# A helical minibinder on a Uma2 family endonuclease

The binder covered the exposed face of one helix in the target, a Uma2 family endonuclease from Pseudomonadota, together with a neighbouring strand and nearby loops. This surface was largely hydrophobic in the middle and charged around the rim. All structures and binding outcomes below came from computation, and none was measured.

Target sequence: MSEAGQLPKRAVLLDGEIYDMPEDGERHINHAMRIAANIIRAIDAEKYFVGVQTTLRLSKHNAPSPDIYVLADGPPQGIVPAERILLVVEVADTSLNDDLTDSASRYARHAVRDYWVVDVNARAIVIHRTPHDGAYQSIARVEASQIAQALLIPDLAIALDHVVPEA

Starting binder, 81 residues: REDFEEFFKEFSGDPQLQQFFRFIINFMKKFEKYFDDGWDDEDFEDFFEDIEEVIREFGGDNPSVERFIEFVREEFERLRR

In silico complex, binder last:
């Protein structure tokens, strides 16, 4: 907890504790921005809401700020039930280990059905599905040249090479 | 804040574009601290060029794109001061 009586701009609530999120690097920022823009273009804005680096309250004790999430039926208000959460995307530069371990467990415990970790350095998307007992039972790696298809959003499919081309 | 809402009223008939513009504005606000914390002029220019590129790729030939880029540029310059 960084300061008494004040929350940092990027504070998140994880398992009942408040964390001050570290500063994002340029590569993370560029990937997150381009992926978010592509998702917004691909979906029906009257059906879906796209949240970007803003609070997604999963429960009383868990309110992360995913890099990107997609909800059915409009913006979040209070605790968001799992059936509204169609996709969560974390863009991992320095946070890869946590995104594949602690964060994945947290999303699985809250029944998030489609969870993507974008590994910016390896240029791949690790797709987590079938949450059960706090773990994902289906974990698949999609390389940057391959198409990652969203489980619950029929119109959303991306290839990392297309969305964030290498210079 | 009131300036953003007035701007967004112009696009009330295009929810996809509205959602995208709100995304860009919120994204810039999340990174306002970087303007204060040691980014040099080159970092700022690179950041704005990336944003502008994304806006143009999203909007294509839509006339509102140029107006939005101008709005974003003005906010960027205000934040630099």
């Amino acid at each position: 907890m960084s300061e008494a009586g004040q929350l940092p701009k990027r504070a998140v609530l994880l398992d009942g504790e408040i964390y001050d999120m570290p500063e994002d690097g340029e590569r993370h920022i560029n990937h997150a921005m381009r992926i978010a823009a592509n998702i917004i273009r691909a979906i029906d804005a009257e059906k879906y809401f796209v949240g970007v680096q803003t609070t997604l309250r999963l429960s009383k004790h868990n309110a992360p700020s995913p890099d990107i999430y997609v909800l059915a039926d409009g913006p979040p208000q209070g605790i968001v039930p799992a059936e509204r959460i169609l996709l969560v995307v974390e863009v991992a530069d320095t946070s890869l280990n946590d995104d594949l371990t602690d964060s994945a467990s947290r999303y699985a415990r809250h029944a998030v059905r489609d969870y993507w970790v974008v590994d910016v350095n390896a240029r791949a998307i690790v797709i987590h599905r079938t949450p059960h007992d706090g773990a994902y039972q289906s974990i698949a790696r999609v390389e940057a040249s391959q198409i990652a298809q969203a489980l619950l959003i029929p119109d959303l499919a991306i290839a990392l090479d297309h969305v964030v081309p290498e210079a | 804040r009131e300036d953003f809402e007035e701007f967004f009223k112009e696009f009330s008939g295009d929810p996809q574009l509205q959602q995208f513009f709100r995304f860009i504005i919120n994204f810039m606000k999340k990174f306002e601290k970087y303007f204060d914390d040691g980014w040099d002029d080159e970092d700022f220019e690179d950041f704005f060029e990336d944003i502008e590129e994304v806006i143009r790729e999203f909007g294509g030939d839509n006339p509102s794109v140029e107006r939005f880029i101008e709005f974003v540029r003005e906010e960027f310059e205000r934040l630099r001061r």

The binder presented its second and third helices to the target. Each round made changes to the running best, initially the starting design, and was compared with it. Residues belong to the binder unless marked as the target's.

## The rim of the interface

In round 1, the binder was altered by K30E and E57L, and its predicted grip on the target loosened. K30 had hydrogen-bonded to the backbone of target Q53, and E57 had formed a salt bridge with target R34. Neither replacement could make the same side-chain bond, but no reliable pose emerged to show which loss mattered. Both were dropped.

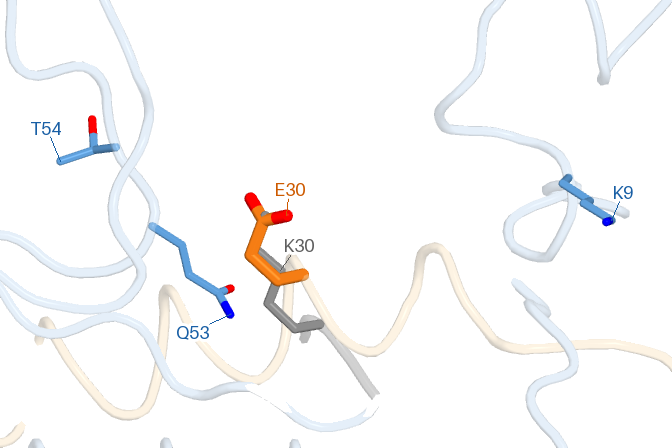
K30E near target K9, Q53 and T54, with the old side chain in gray, the new one in orange and target residues in blue. Here and below, any dashes link polar atoms that lie close in one sampled model; a bond that most other predictions lack is treated as absent in the text.

Round 2 paired Q19R with V54A, which appeared to disfavor predicted binding strongly. Q19 had hydrogen-bonded to the strand backbone at target V50, while V54 had rested on target M33 and R34. Arginine may have fitted poorly, or alanine left a gap, but the pose was too uncertain to tell. The pair was discarded.

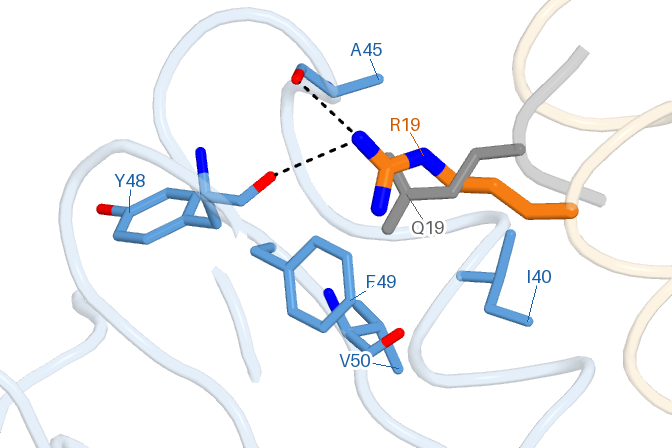
Q19R with target I40, A45, Y48, F49 and V50.

Upon P15L and E32D in round 3, the modelled complex formed about as readily. L15 touched target A45 as well as E46, and D32 gained a salt bridge with target K9. Elsewhere, F31 and Y34 lost contacts, perhaps offsetting those gains. The starting design remained the running best.

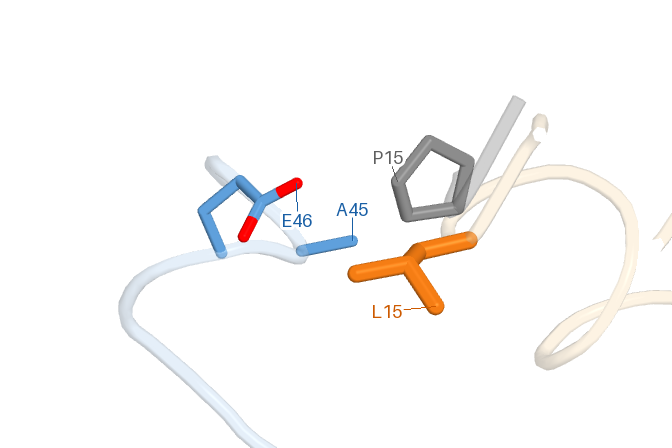
P15L beside target A45 and E46.

What K33R and D50N did to predicted binding in round 4 was strengthen it. K33 had lacked a steady partner, whereas R33 formed a salt bridge with target D20, despite lying near the positive target R10. D50 had hydrogen-bonded to target N30 but sat close to the acidic target E26; neutral N50 removed that repulsion and lay against target M33. Either change could have helped, and both entered the running best.

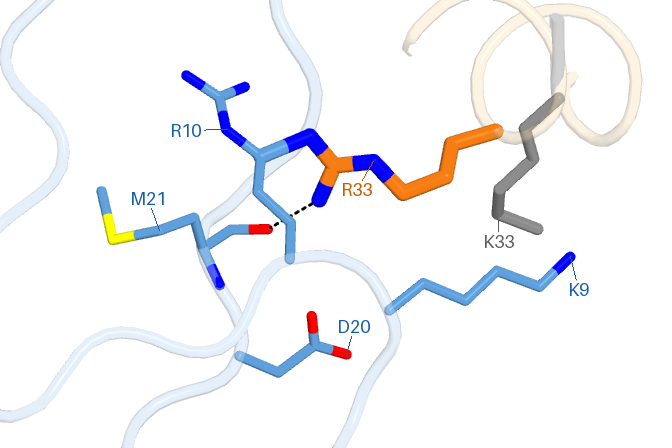
K33R among target K9, R10, D20 and M21.

## The hydrophobic face of the target helix

Round 5 altered the binder by Q16R and F58V, loosening its computed grip. Q16 had hydrogen-bonded to the backbone of target I40 and R41, while R16 only leaned on target I40 and A45. The smaller V58 touched target A37 and R41, giving up target I40. The pose shifted and Q19 lost backbone bonds, which may explain the decline. The pair was not kept.

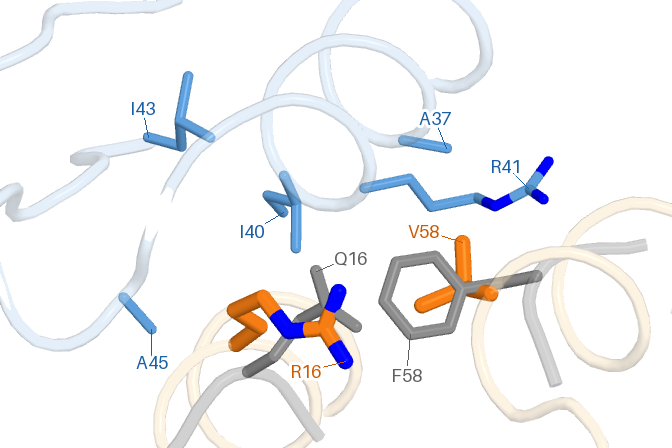
Q16R and F58V with target A37, I40, R41, I43 and A45.

Taken on its own in round 6, F27L appeared to disfavor predicted binding. Phenylalanine had spanned target I29 and M33, but leucine reached only the methionine. The broad ring was probably needed to cover this hydrophobic stretch, and F27 stayed.

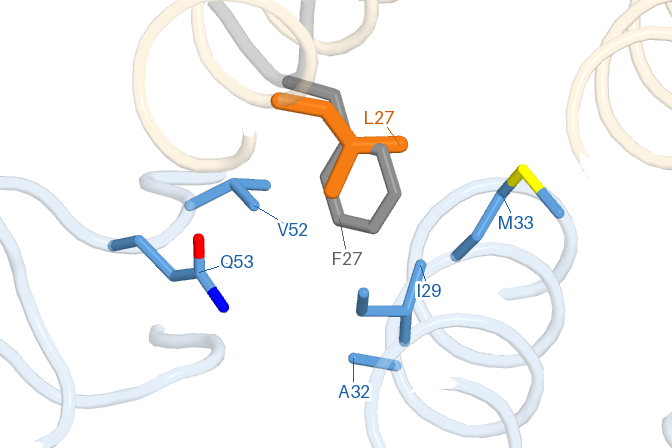
F27L facing target I29, A32, M33, V52 and Q53.

Upon F20L in round 7, the modelled complex formed less readily. Both side chains touched target A37, but the neighbours rearranged: Q16 moved a backbone bond from target I40 to I43, and P15 and Q19 lost hold of target A45. The ring may have helped seat this end of the second helix, and it was retained.

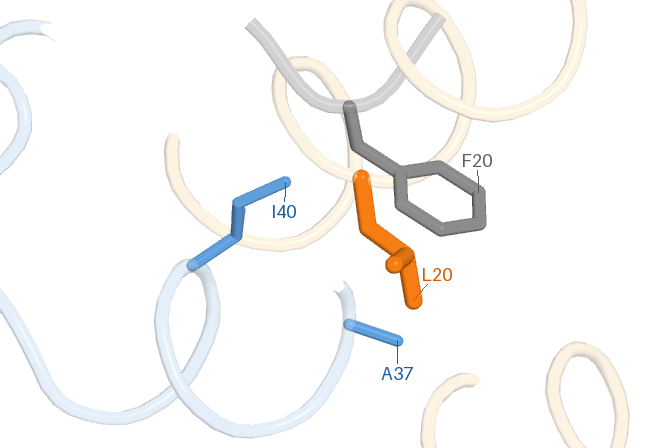
F20L over target A37 and I40.

What P15K and V54M did in round 8 was weaken predicted binding. K15 touched target E46 but lost target A45. M54 kept valine's contacts with target M33 and R34 and added target A37, yet E57 lost its salt bridge to target R34. The longer methionine may have crowded that area, though its effect was not isolated. Neither change was kept.

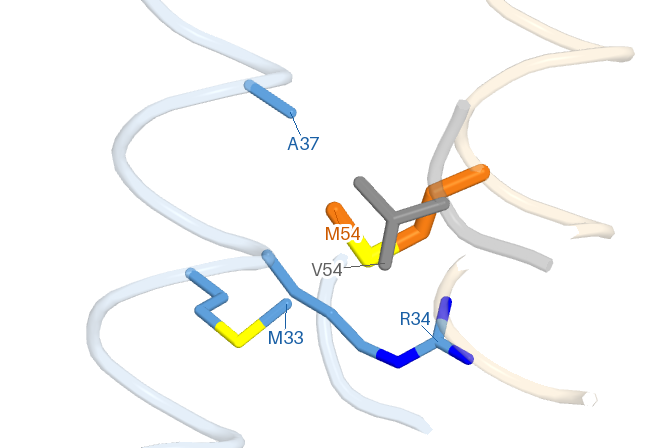
V54M against target M33, R34 and A37.

In round 9, the binder was altered by F20Y and F27M, and its predicted grip loosened sharply. The rings had covered target A37, and target I29 and M33, respectively. Tyrosine may have pushed a hydroxyl into a nonpolar spot, and methionine lacked a flat face, but without a dependable pose these remained guesses. Both were dropped.

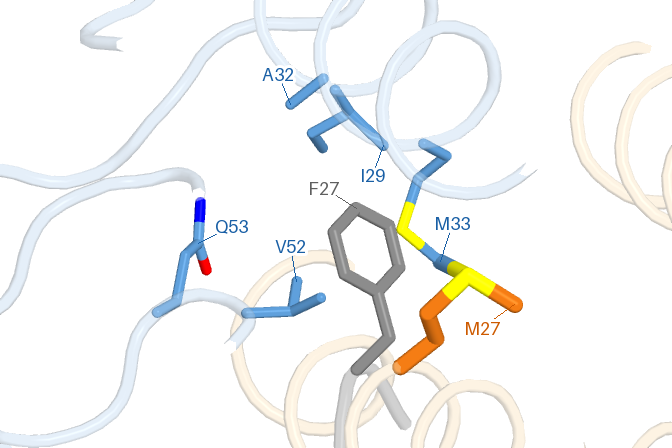
F27M with target I29, A32, M33, V52 and Q53.

## The charged flanks and the core between them

Together, Q16E and R33E appeared to disfavor predicted binding in round 10. E16 traded glutamine's backbone bonds for a salt bridge with target R41. E33 touched target R10 but gave up the salt bridge with target D20. Complementary charge at position 16 apparently did not make up for these losses, and the running best stood.

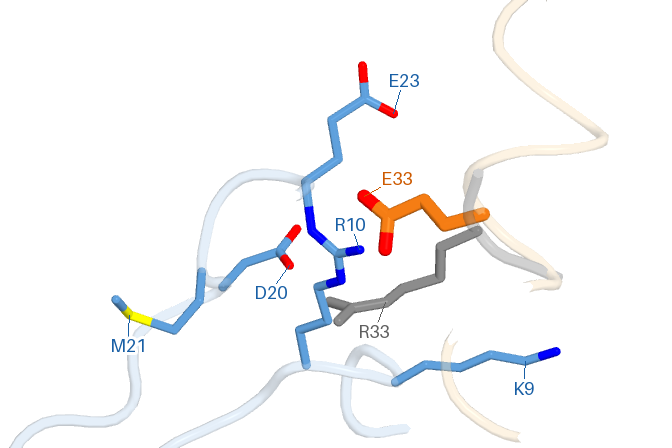
R33E among target K9, R10, D20, M21 and E23.

Upon Q16D and E32G in round 11, the modelled complex formed far less readily. D16 bonded to the backbone of target A45 instead of target I40 and R41, and sat near the like-charged target D44. G32 lost the salt bridge that E32 made with target K9 in the running best, and glycine may also have destabilized the helix. Both were discarded.

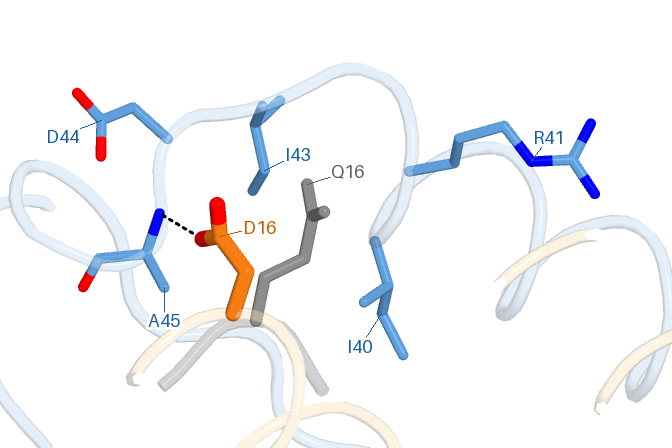
Q16D near target I40, R41, I43, D44 and A45.

What F20L and I51A did in round 12 was weaken predicted binding. L20 still touched target A37 and A51 still touched target M33, but Q19 lost backbone bonds to target A45 and V50. Since F20L alone had fared similarly, the result said little about I51A. Neither was carried forward.

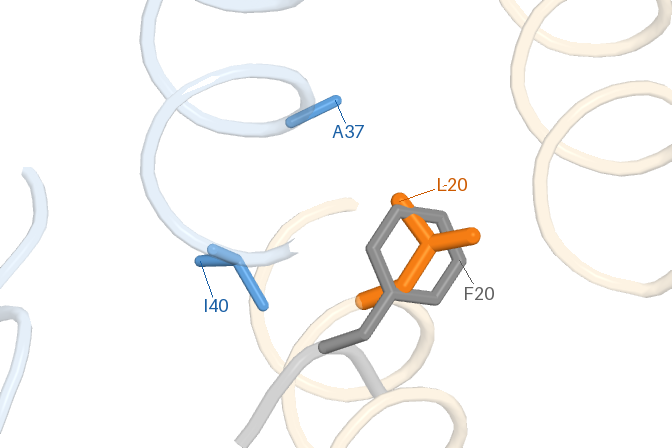
F20L beside target A37 and I40.

## Aromatic side chains along the helix and strand

In round 13, the binder was altered by F23A and E57F, and its computed grip tightened. F23 had covered target M33, A36, A37, I40 and V52; alanine touched only the last. F57 gave up the salt bridge with target R34 and lay against target N38 and R41. Meanwhile N26 bonded to the backbone of target V52, and F27 reached target A32. Removing bulk may have let the second helix settle closer while the new ring covered the rim. Credit could not be divided, and both joined the running best.

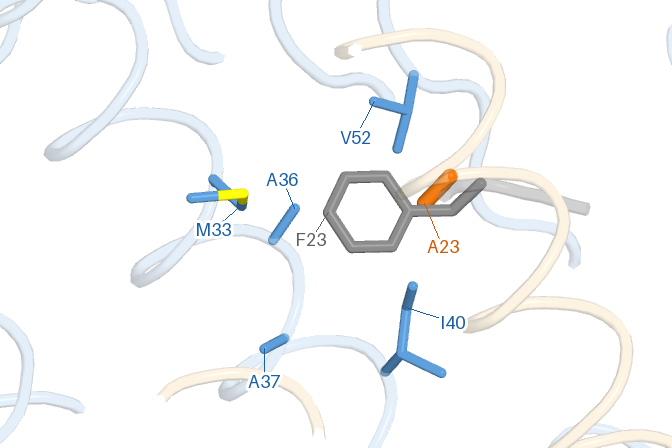
F23A facing target M33, A36, A37, I40 and V52.

Together, F31Y and R33V appeared neutral for predicted binding in round 14. F31 had no stable contact at this stage, whereas Y31 hydrogen-bonded to target D24 and H28 and touched target I29. V33 gave up arginine's salt bridge with target D20 and only grazed target R10. Gain and loss may have cancelled, and the pair was not adopted.

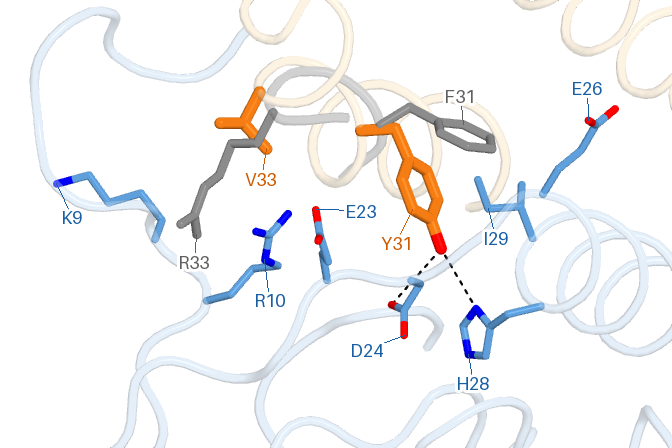
R33V and F31Y with target K9, R10, E23, D24, E26, H28 and I29.

Upon P15R and F20P in round 15, the complex was predicted to form far less readily. P15 had touched target A45, and F20 target A37. No trustworthy pose was obtained, but a proline inside the second helix would remove a backbone hydrogen bond as well as the ring, a plausible cause. Both were dropped.

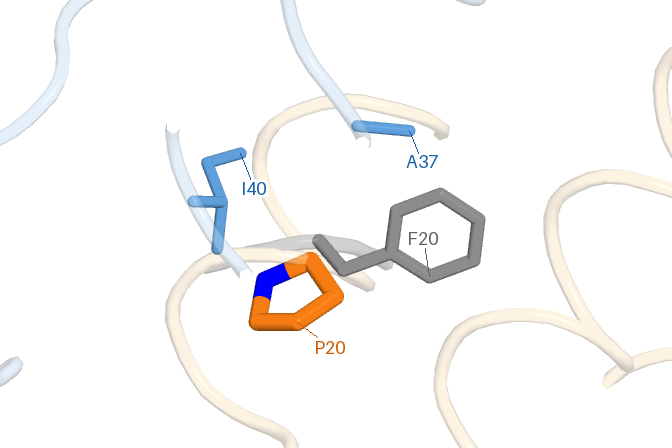
F20P near target A37 and I40.

What F20W and F57L did in round 16 was greatly weaken predicted binding. W20 touched target I40 instead of A37, and Q16 lost its packing against target I40. L57 kept the backbone bond to target R41, but its side chain moved from target N38 and R41 to A37. Tryptophan may have been too bulky and leucine too small to cover the rim. Both phenylalanines stayed.

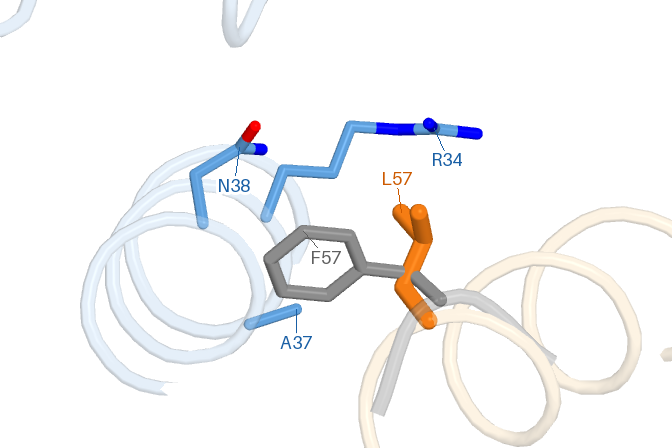
F57L with target R34, A37 and N38, the old binder laid onto the new pose.

In round 17, the binder was altered by F58V alone, and its predicted grip tightened. F58 had touched target A37, I40 and R41, while valine kept only the alanine. The pose shifted: Q16 exchanged its backbone bonds to target I40 and R41 for one to target V50, and Q19 reached target G51. The smaller side chain apparently let the binder settle toward the strand. Unlike in round 5, it was accompanied by Q16, A23 and F57, any of which could explain the different outcome. The change was kept.

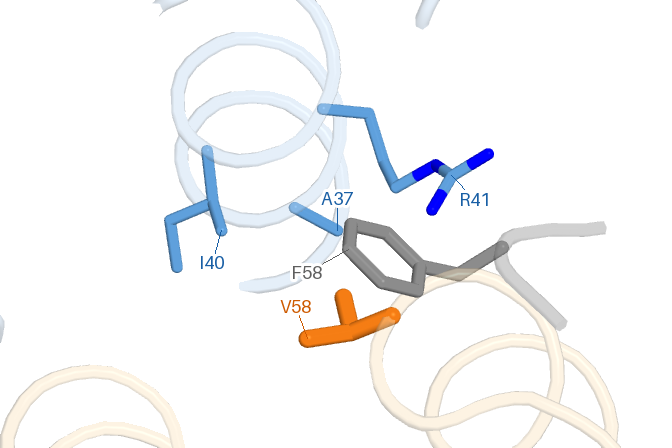
F58V beside target A37, I40 and R41.

## The interface as a whole

The overall best came from round 17 and carried F23A, K33R, D50N, E57F and F58V. It was predicted to bind far better than the start, with a confidently modelled interface.

Final binder: REDFEEFFKEFSGDPQLQQFFRAIINFMKKFERYFDDGWDDEDFEDFFENIEEVIRFVGGDNPSVERFIEFVREEFERLRR

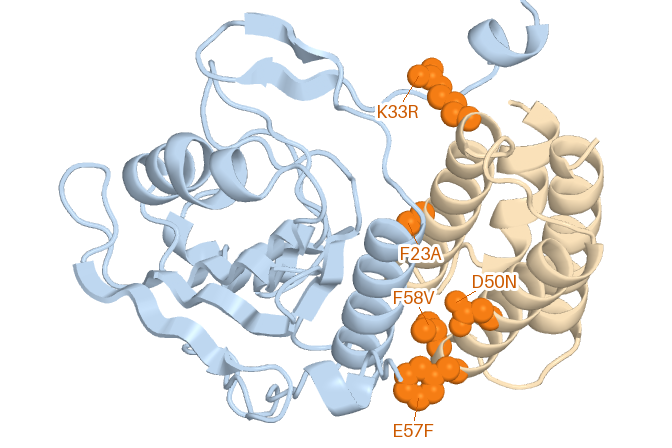
The final complex, with the target in pale blue, the binder in pale orange and side chains that differ from the start as orange spheres.

The predictions favored phenylalanine at position 20, over target A36, A37 and I40, and at position 27, over target I29, A32, M33 and V52. Leucine alone weakened computed binding at either site. I24, I51 and V54 completed the hydrophobic cover of target M33. Bulk was not favored everywhere: the best design combined small side chains at positions 23 and 58 with a ring at 57, against target N38 and R41.

Along the strand, the predictions favored neutral glutamines at 16 and 19, which finally hydrogen-bonded to the backbone of target V50 and V52. On the rim, the best design matched the target's charges, with K30 at target D24, R33 at target E23 and E53 at target R34, while neutral N50 bonded to target N30 and R34.

The predictions argued against replacing F20 or F27 and, less firmly because the changes came in pairs, against charge at 16 or 19, acid at 30, 33 or 50, and proline or glycine within the second helix. Overall, they favored a close fit across helix and strand over the largest possible side chains.